The target, a type II toxin-antitoxin system RelE/ParE family toxin from Actinomycetota: MTGDGDPYLLAITPTARRQLTDHLPEAVAAAAHEFITGPLPDNPHRVGKRLRPPLEDRHSARRGTYRVVYRIDDETRTVTVLDIAHRRDAYRTRGWS

The starting antibody Fv: VH: QVQLQESGPGLVKPSETLSLTCTVSGFDLSNYLLHWVRQAPGKGLEWLGVIGAFDSKHYNTPFTSRLTISVDTSKNQFSLKLSSVTAADTAVYYCARPDNNALAHWGQGTLVTVSS VL: EIVLTQSPDFQSVTPKEKVTITCRASQSVSKHLHWYQQKPDQSPKLLIKHASTLISGIPSRFSGSGSGTDFTLTINSLEAEDAATYYCQQSKGLRDTFGQGTKLEIK

In silico complex, binder last:
């Protein structure tokens, strides 16, 4: 069908956008941006895993020092980025400043 | 309070590039999709394309080589450029914002005539 | 490409009558089908979203039904102001399409 090989359309919540612009360290935010704009919309089912109930409508992709939580809508071929968070085990201090 | 308004040149010569802007207010355009739709005089609605977050976008297939949709968040504006226009591109051009994928909000439309 | 075919293309109708407009999709669009009304020199106006959900402010004489490939817009008792062109639109996948339109006129 037309569009089968095309990347998914992206959407992002205000919360996730603030993580990218305001809260993540610059290098982490840049890496998350590259993932979100490339691999994620290219193959959202492959780059992450469905979460366990009751959050099974969501997926999570673990990317070293950060994690992206997202929702896939295969009928409208849209991926919504819901949250981007630092991974605590990759940080030695609370001061992710 | 959601408002969209198209603006453009009105008249464009054949073979040139048609450029339109859609100015928005009442919402943060970075959190929403924007669609472009056109309507030739006396004809039906024709979907042109959509743009989402991070310049994510898709175009109606016949337009993929001529159409560019873009966003300028600093100006609260979306833009459309259509290159190599002919008389067949004469139409009223609309920008529209969906709510849950249905196009709930439309601009007034702007007529672009392609003529020598 | 998902093609939407409306029927009829044109209909002249008497006030107070029930009007039915159909939209057939070339492949399933599930419930991702929406209906619009357009009067001369105006922007399209969303009437019904997701096949059957009436938009706030739209008169209750309008209703929609269907799923998959076959959809219907019904105007239960036609009013004079309902003279307009009606479009279905699908939003499944990456690329939307509109039906060709159905023009309603008052006799």
């Amino acid at each position: 069908m037309t569009g089968d090989g095309d990347p998914y359309l992206l959407a992002i919540t205000p919360t996730a956008r603030r993580q990218l612009t305001d809260h993540l360290p610059e290098a982490v935010a840049a890496a998350a941006h590259e993932f979100i704009t490339g691999p994620l919309p290219d193959n959202p089912h492959r780059v992450g895993k469905r979460l366990r109930p009751p959050l099974e409508d969501r997926h999570s992709a673990r990317r070293g020092t950060y994690r992206v939580v997202y929702r896939i809508d295969d009928e409208t071929r849209t991926v919504t980025v819901l949250d981007i968070a630092h991974r605590r085990d990759a940080y030695r201090t609370r001061g992710w400043s | 309070q959601v408002q969209l308004q198209e603006s453009g040149p009105g008249l464009v010569k054949p073979s040139e590039t048609l450029s339109l802007t859609c100015t928005v207010s009442g919402f943060d355009l970075s959190n929403y999709l924007l669609h472009w739709v056109r309507q030739a005089p006396g004809k039906g609605l024709e979907w042109l394309g959509v743009i989402g977050a991070f310049d994510s976008k898709h175009y109606n297939t016949p337009f993929t080589s001529r159409l560019t949709i873009s966003v300028d968040t600093s100006k609260n504006q979306f833009s459309l450029k259509l290159s190599s226009v002919t008389a067949a591109d004469t139409a009223v051009y609309y920008c529209a914002r969906p709510d849950n994928n249905a196009l709930a909000h439309w601009g007034q439309g702007t007529l672009v005539t392609v003529s020598s | 490409e998902i093609v939407l075919t409306q029927s009829p293309d044109f209909q002249s109708v008497t006030p107070k009558e029930k009007v039915t407009i159909t939209c057939r999709a070339s492949q399933s669009v599930s419930k991702h089908l929406h209906w619009y009304q357009q009067k001369p020199d105006q922007s399209p106006k969303l009437l019904i979203k997701h096949a059957s959900t009436l938009i706030s402010g739209i008169p209750s004489r309008f209703s929609g039904s269907g799923s998959g490939t076959d959809f219907t817009l019904t105007i239960n008792s036609l009013e004079a102001e309902d003279a307009a062109t009606y479009y279905c639109q699908q939003s499944k996948g990456l690329r939307d399409t509109f039906g060709q339109g159905t023009k309603l006129e008052i006799k």

All structures and outcomes here are predictions drawn from modelled interfaces, not measurements. Residues are numbered sequentially along each chain. Antibody residues carry VH or VL, and those without a chain label belong to the target.

The site centred on the target strand from L9 to I12. In the starting model, CDR-H2 lay along it, with VH A53 and VH S56 hydrogen bonding to the backbone of L10 and VH F54 reaching toward the helical residues L20, H33, I36 and T37. CDR-H1 met P14 and R17, while VL engaged the loops carrying D6 and E75. Each candidate was compared with the parent sequence, the best design up to that point.

The first candidate combined G to Y at position 52 and H to Y at position 58 of VH with K to N at position 92 of VL. It scored far below the parent sequence and could not be placed reliably on the target. VH G52 had sat close to L9 and L10, where a ring may not fit, and VH H58 had hydrogen bonded to the backbone of P7. The effects of the three substitutions could not be separated.

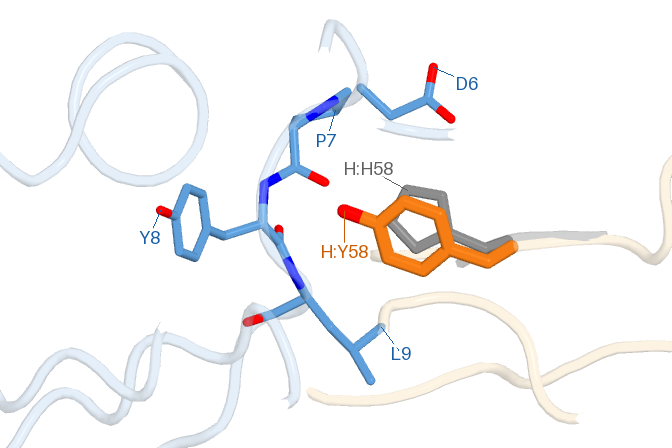
VH H to Y at position 58, laid onto the parent's pose near D6, P7, Y8 and L9, with the old side chain gray, the new one orange and target residues blue. These views use one predicted model apiece and draw its polar contacts as dashes; the text follows the consensus of the predictions, so the two can differ.

Next came N to H at position 101 of VH with G to T at position 93 of VL, which also scored far below the parent sequence. No dependable complex emerged. VH N101 had rested against T76, and VL G93 had shared a backbone hydrogen bond with E75. Branched threonine allows fewer backbone shapes than glycine and may have disturbed that pairing.

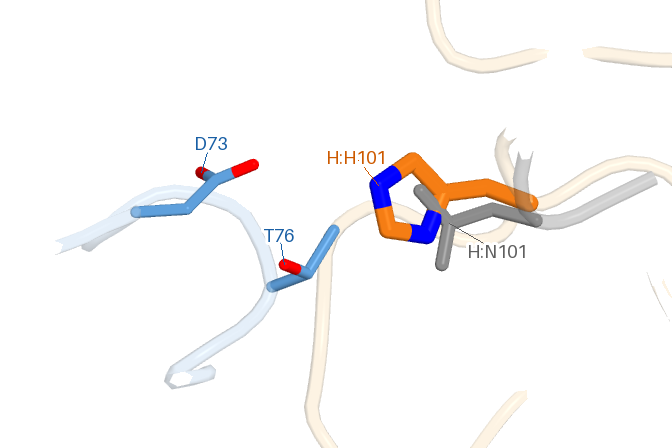
VH N to H at position 101, with D73 and T76.

A single substitution, K to F at position 92 of VL, scored above the parent sequence and was carried forward. Despite its complementary charge, the lysine had only grazed E75, whereas phenylalanine packed against it. VH S56 also gained contact with L9. Glutamate has a short hydrocarbon stem, and a ring may have covered it better than a flexible lysine did.

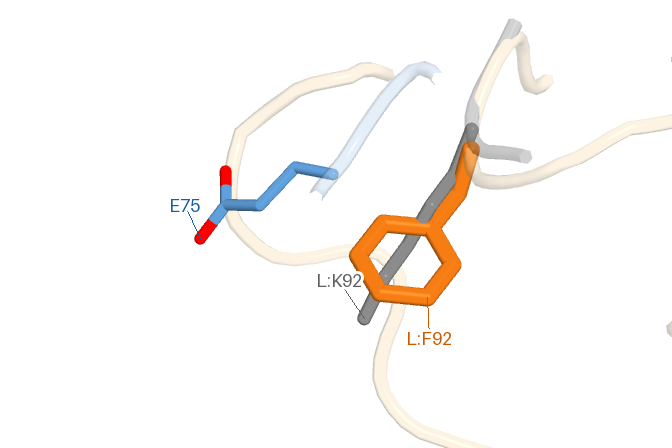
VL K to F at position 92, beside E75.

Pairing F to L at position 54 of VH with L to S at position 94 of VL gave a candidate that scored above the new parent sequence, and both were kept. VH L54 still touched L10 and T37 but gave up the ring's contacts with I12, L20, H33 and I36. VL S94 replaced packing against D6 and R77 with hydrogen bonds to D4 and R77. A small polar residue plausibly suited that charged patch, although neither substitution was tested alone.

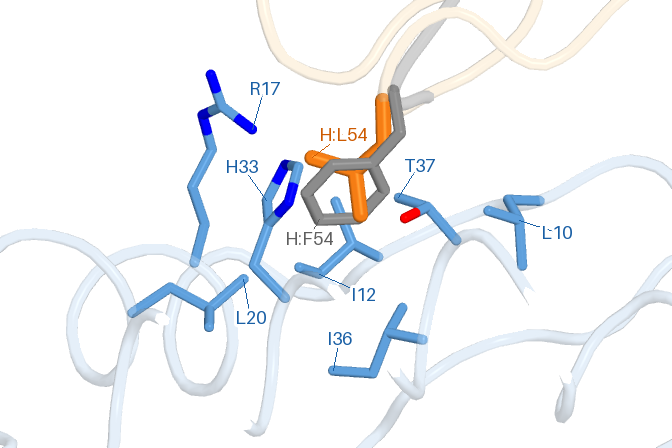
VH F to L at position 54, among L10, I12, L20, H33, I36 and T37.

With H to N at position 58 of VH, the candidate scored about level with the parent sequence and was not adopted. Histidine had lain against D6 and L9 and hydrogen bonded to the backbone of P7, while asparagine only brushed P7 and L9. The contacts did not explain why this loss cost so little.

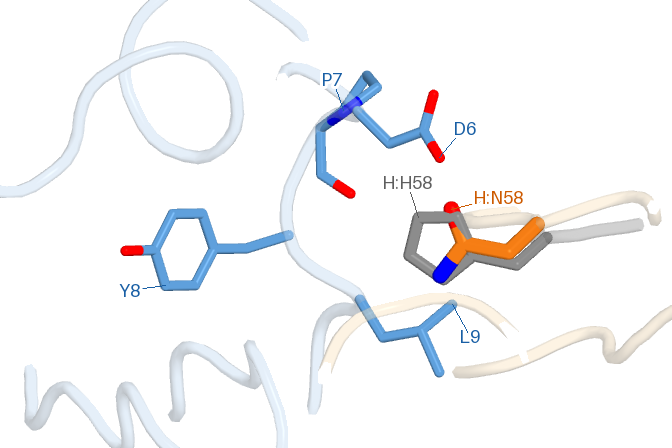
VH H to N at position 58, near D6, P7, Y8 and L9.

Three VH substitutions followed: N to D at position 31, L to F at position 33 and P to A at position 98. Together they scored above the parent sequence and became part of it. VH N31 had been at the margin of I12 and R17, and the aspartate formed a salt bridge with R17. VH L33 had contacted L9, whereas the broader phenylalanine covered L9, L10, A11 and T78. VH position 98 made no lasting target contact before or after. Charge pairing and fuller coverage of the strand were both plausible contributors, but the gain belonged to the set.

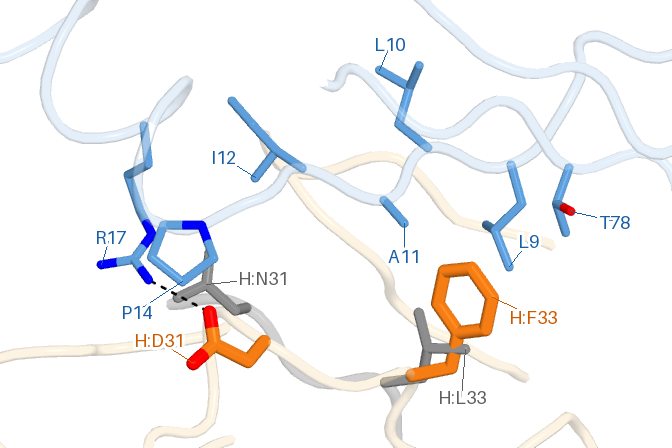
VH L to F at position 33 and N to D at position 31, with L9, L10, A11, R17 and T78.

The candidate carrying S to Y at position 56 and N to H at position 101, both in VH, scored far below this parent sequence. Its placement on the target was uncertain. VH S56 had fitted against L9 and L10 while hydrogen bonding to the L10 backbone, an arrangement that the much longer tyrosine probably could not copy. The histidine, shared with an earlier low-scoring pair, may also have contributed.

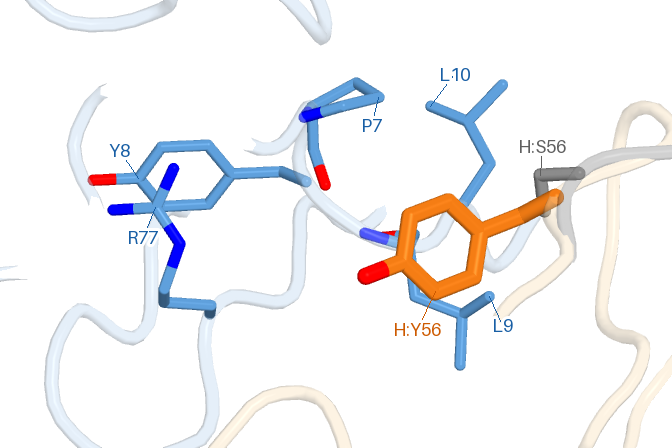
VH S to Y at position 56, laid onto the parent's pose near P7, Y8, L9, L10 and R77.

Combining S to W at position 56 of VH with G to R at position 93 of VL put the score far below that of the parent sequence. Tryptophan spread over P7 through L10 and T37 but lost the hydrogen bond to L10. Arginine formed a salt bridge with D6, yet sat near the like-charged R77 and lost the backbone bond to E75. Elsewhere, a salt bridge between VH D28 and R17 disappeared, as did the contact between VH V50 and L9. The added contacts apparently could not repay those losses.

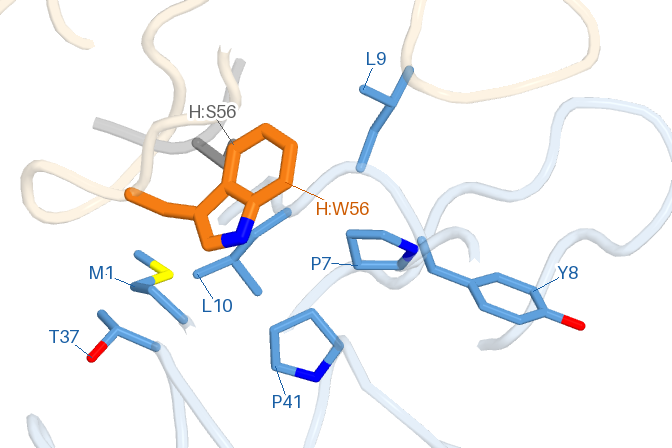
VH S to W at position 56, with P7, Y8, L9, L10, T37 and P41.

In VH, G to K at position 52 with K to E at position 57 scored far below the parent sequence and gave no trustworthy complex. Both original residues had only skimmed the strand. Light contact need not mean spare room: VH G52 may have let the loop approach L9 and L10 precisely because it lacked a side chain.

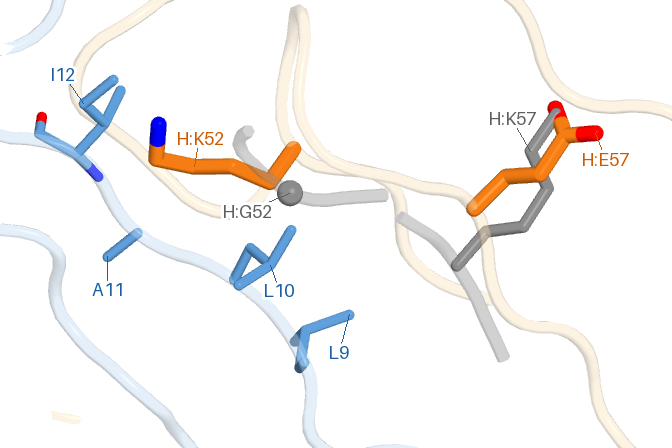
VH G to K at position 52 and K to E at position 57, laid onto the parent's pose beside L9 through I12.

Another candidate joined S to F at position 56 of VH to S to A at position 91 of VL, and scored far below the parent sequence. Phenylalanine touched P7, L10, T37 and P41, but its side chain could not hydrogen bond to L10, and VH V50 again lost L9. VL position 91 stayed on the fringe of T76, so the VH substitution was the likelier cause.

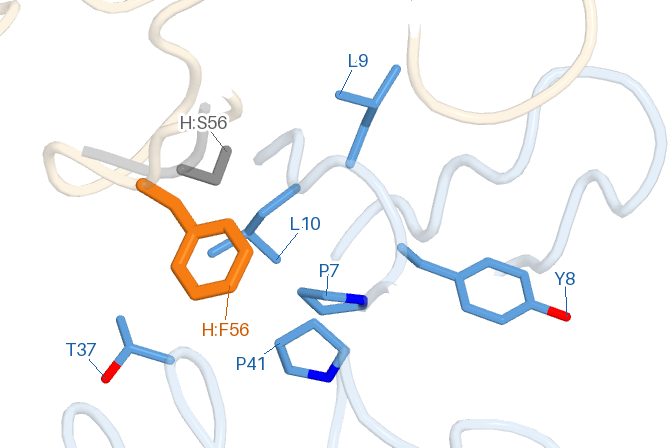
VH S to F at position 56, with P7, Y8, L9, L10, T37 and P41.

Substituting F to Y at position 33 of VH and S to Q at position 91 of VL gave a score far below the parent sequence's. The complex could not be modelled with confidence. VH F33 had covered a largely nonpolar patch, where an added hydroxyl might lack room or a partner. The longer glutamine might equally have crowded the region near T76.

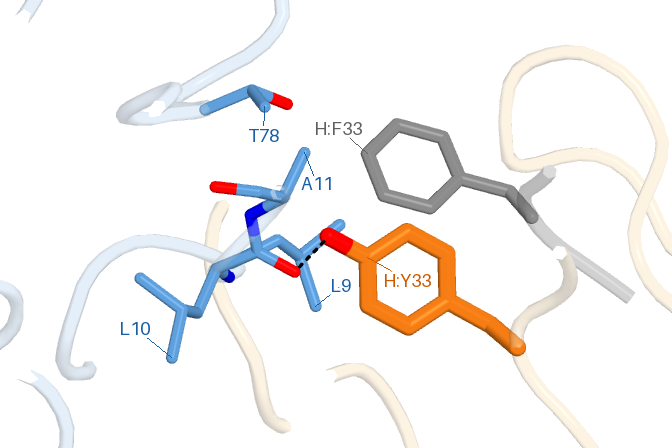
VH F to Y at position 33, with L9, L10, A11 and T78.

The pair S to V at position 56 of VH and G to S at position 93 of VL scored far below the parent sequence. Valine touched L10 and T37 without the hydrogen bond to L10, while VL S93 lost the backbone bond to E75 and only grazed R77. Even these modest increases in size came with the loss of a backbone attachment for each chain.

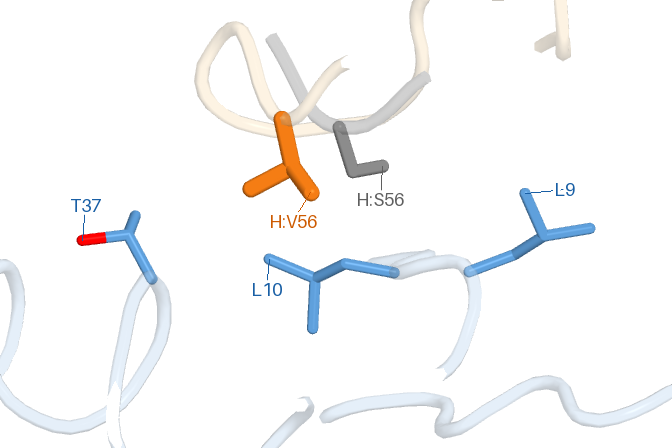
VH S to V at position 56, near L9, L10 and T37.

A candidate with A to T at position 98 of VH, plus H to N at position 32 and I to V at position 55 of VL, scored on a par with the parent sequence, which was retained. VL N32 preserved the histidine's hydrogen bond to E75 but not its packing against E75 and T76. The other two positions had no stable target contact in either form, consistent with their apparent tolerance.

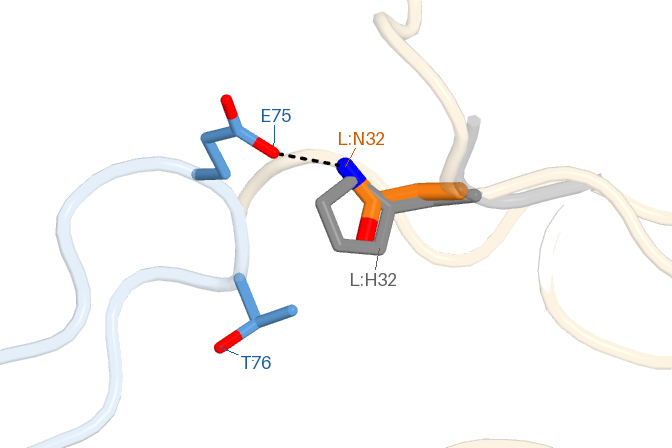
VL H to N at position 32, beside E75 and T76.

On its own, H to L at position 32 of VL scored about the same as the parent sequence and was not kept. Leucine did the reverse of asparagine, holding the packing against E75 and T76 while losing the hydrogen bond. Taken together, the two candidates suggested that either kind of contact could serve here.

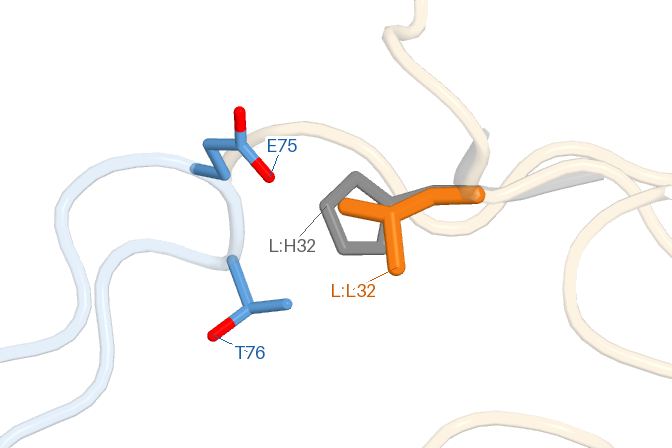
VL H to L at position 32, beside E75 and T76.

When D to H at position 31 of VH accompanied S to N at position 91 of VL, the candidate scored far below the parent sequence. Histidine lay against P14 and R17, but the salt bridges to R17 from both VH position 31 and VH D28 were gone. VL N91 remained in marginal contact with T76. The pattern suggested that R17 was better served by negative charge than by packing, though the VL substitution could not be cleared.

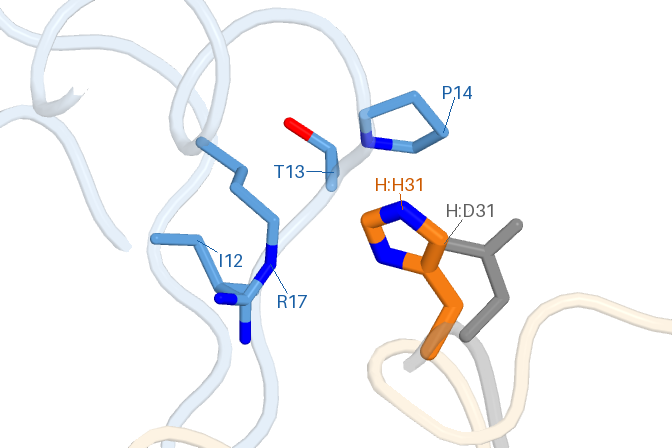
VH D to H at position 31, with I12, T13, P14 and R17.

The substitutions D to R at position 28 of VH and H to Q at position 32 of VL scored far below the parent sequence, with no reliable placement. The first put a positive charge where aspartate had paired with R17. Since VL position 32 had tolerated asparagine and leucine beside E75, repulsion from R17 was the more plausible explanation.

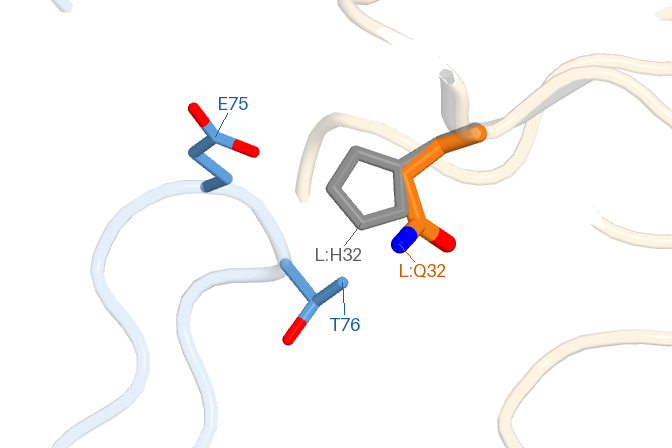
VL H to Q at position 32, laid onto the parent's pose beside E75 and T76.

Tested alone, S to V at position 56 of VH scored below the parent sequence. Valine reached T37 and kept contact with L10, but lost the hydrogen bond and the packing against L9. VH V50 also lost L9, and VH H58 no longer packed against P7. This supported a role for the serine hydroxyl. The drop was smaller than when VL S93 accompanied the valine, implying that replacing VL G93 had carried its own cost.

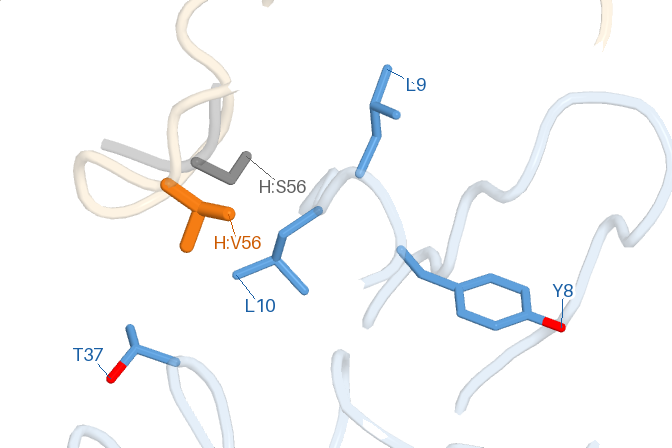
VH S to V at position 56, with Y8, L9, L10 and T37.

A candidate with G to V at position 52, A to L at position 53 and H to I at position 58, all in VH, scored far below the parent sequence. No convincing complex was obtained. VH A53 had paired its backbone with L10 while nestling against L10, A11 and I12, so extra bulk there and at the neighbouring glycine may have pushed the loop off the strand. Isoleucine also lacked a polar side chain to bond with the P7 backbone.

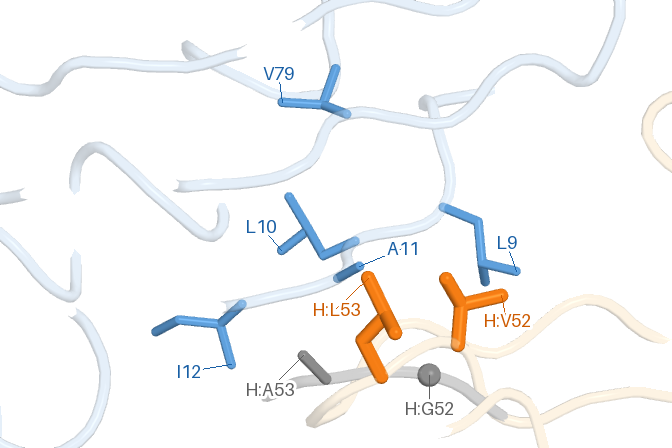
VH A to L at position 53 and G to V at position 52, laid onto the parent's pose near L9 through I12 and V79.

The best design overall carried VH D31, F33, L54 and A98 with VL F92 and S94. It scored far above the starting Fv, and its interface was predicted with confidence.

Its sequence: VH: QVQLQESGPGLVKPSETLSLTCTVSGFDLSDYFLHWVRQAPGKGLEWLGVIGALDSKHYNTPFTSRLTISVDTSKNQFSLKLSSVTAADTAVYYCARADNNALAHWGQGTLVTVSS VL: EIVLTQSPDFQSVTPKEKVTITCRASQSVSKHLHWYQQKPDQSPKLLIKHASTLISGIPSRFSGSGSGTDFTLTINSLEAEDAATYYCQQSFGSRDTFGQGTKLEIK

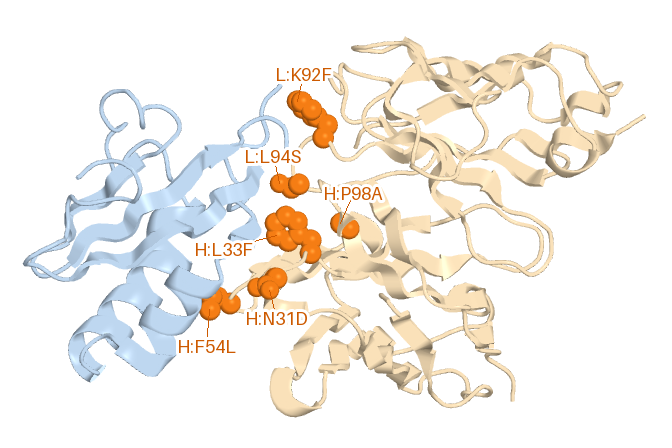
The whole final complex, with the target pale blue, the binder pale orange and side chains that differ from the start as orange spheres.

Against this target, the predictions favored a close fit to the strand from L9 to I12: small residues at VH positions 52 and 53, serine at VH position 56 to bond with the L10 backbone, and phenylalanine at VH position 33 to cover the strand, with VH V50 also against L9. They favored acidic side chains at VH positions 28 and 31, facing R17. Around E75, they favored phenylalanine at VL position 92 and glycine at VL position 93, while VL R95 paired with D6. Among these preferences, those at VH position 56 and VL position 92 had the support of single substitutions, and the others were inferred from combinations and contacts.

Leucine sufficed at VH position 54, against L20 and T37, and VH position 58 and VL position 32 allowed some variation. VL S94 arrived in a favorable pair, but its hydrogen bonds were not among the final contacts. The predictions argued against bulk at VH positions 52 and 53, aromatic or nonpolar replacements for VH S56, positive charge facing R17, and a side chain at VL position 93. Candidates that gained packing while giving up hydrogen bonds to the backbone of L10 or E75 consistently scored lower.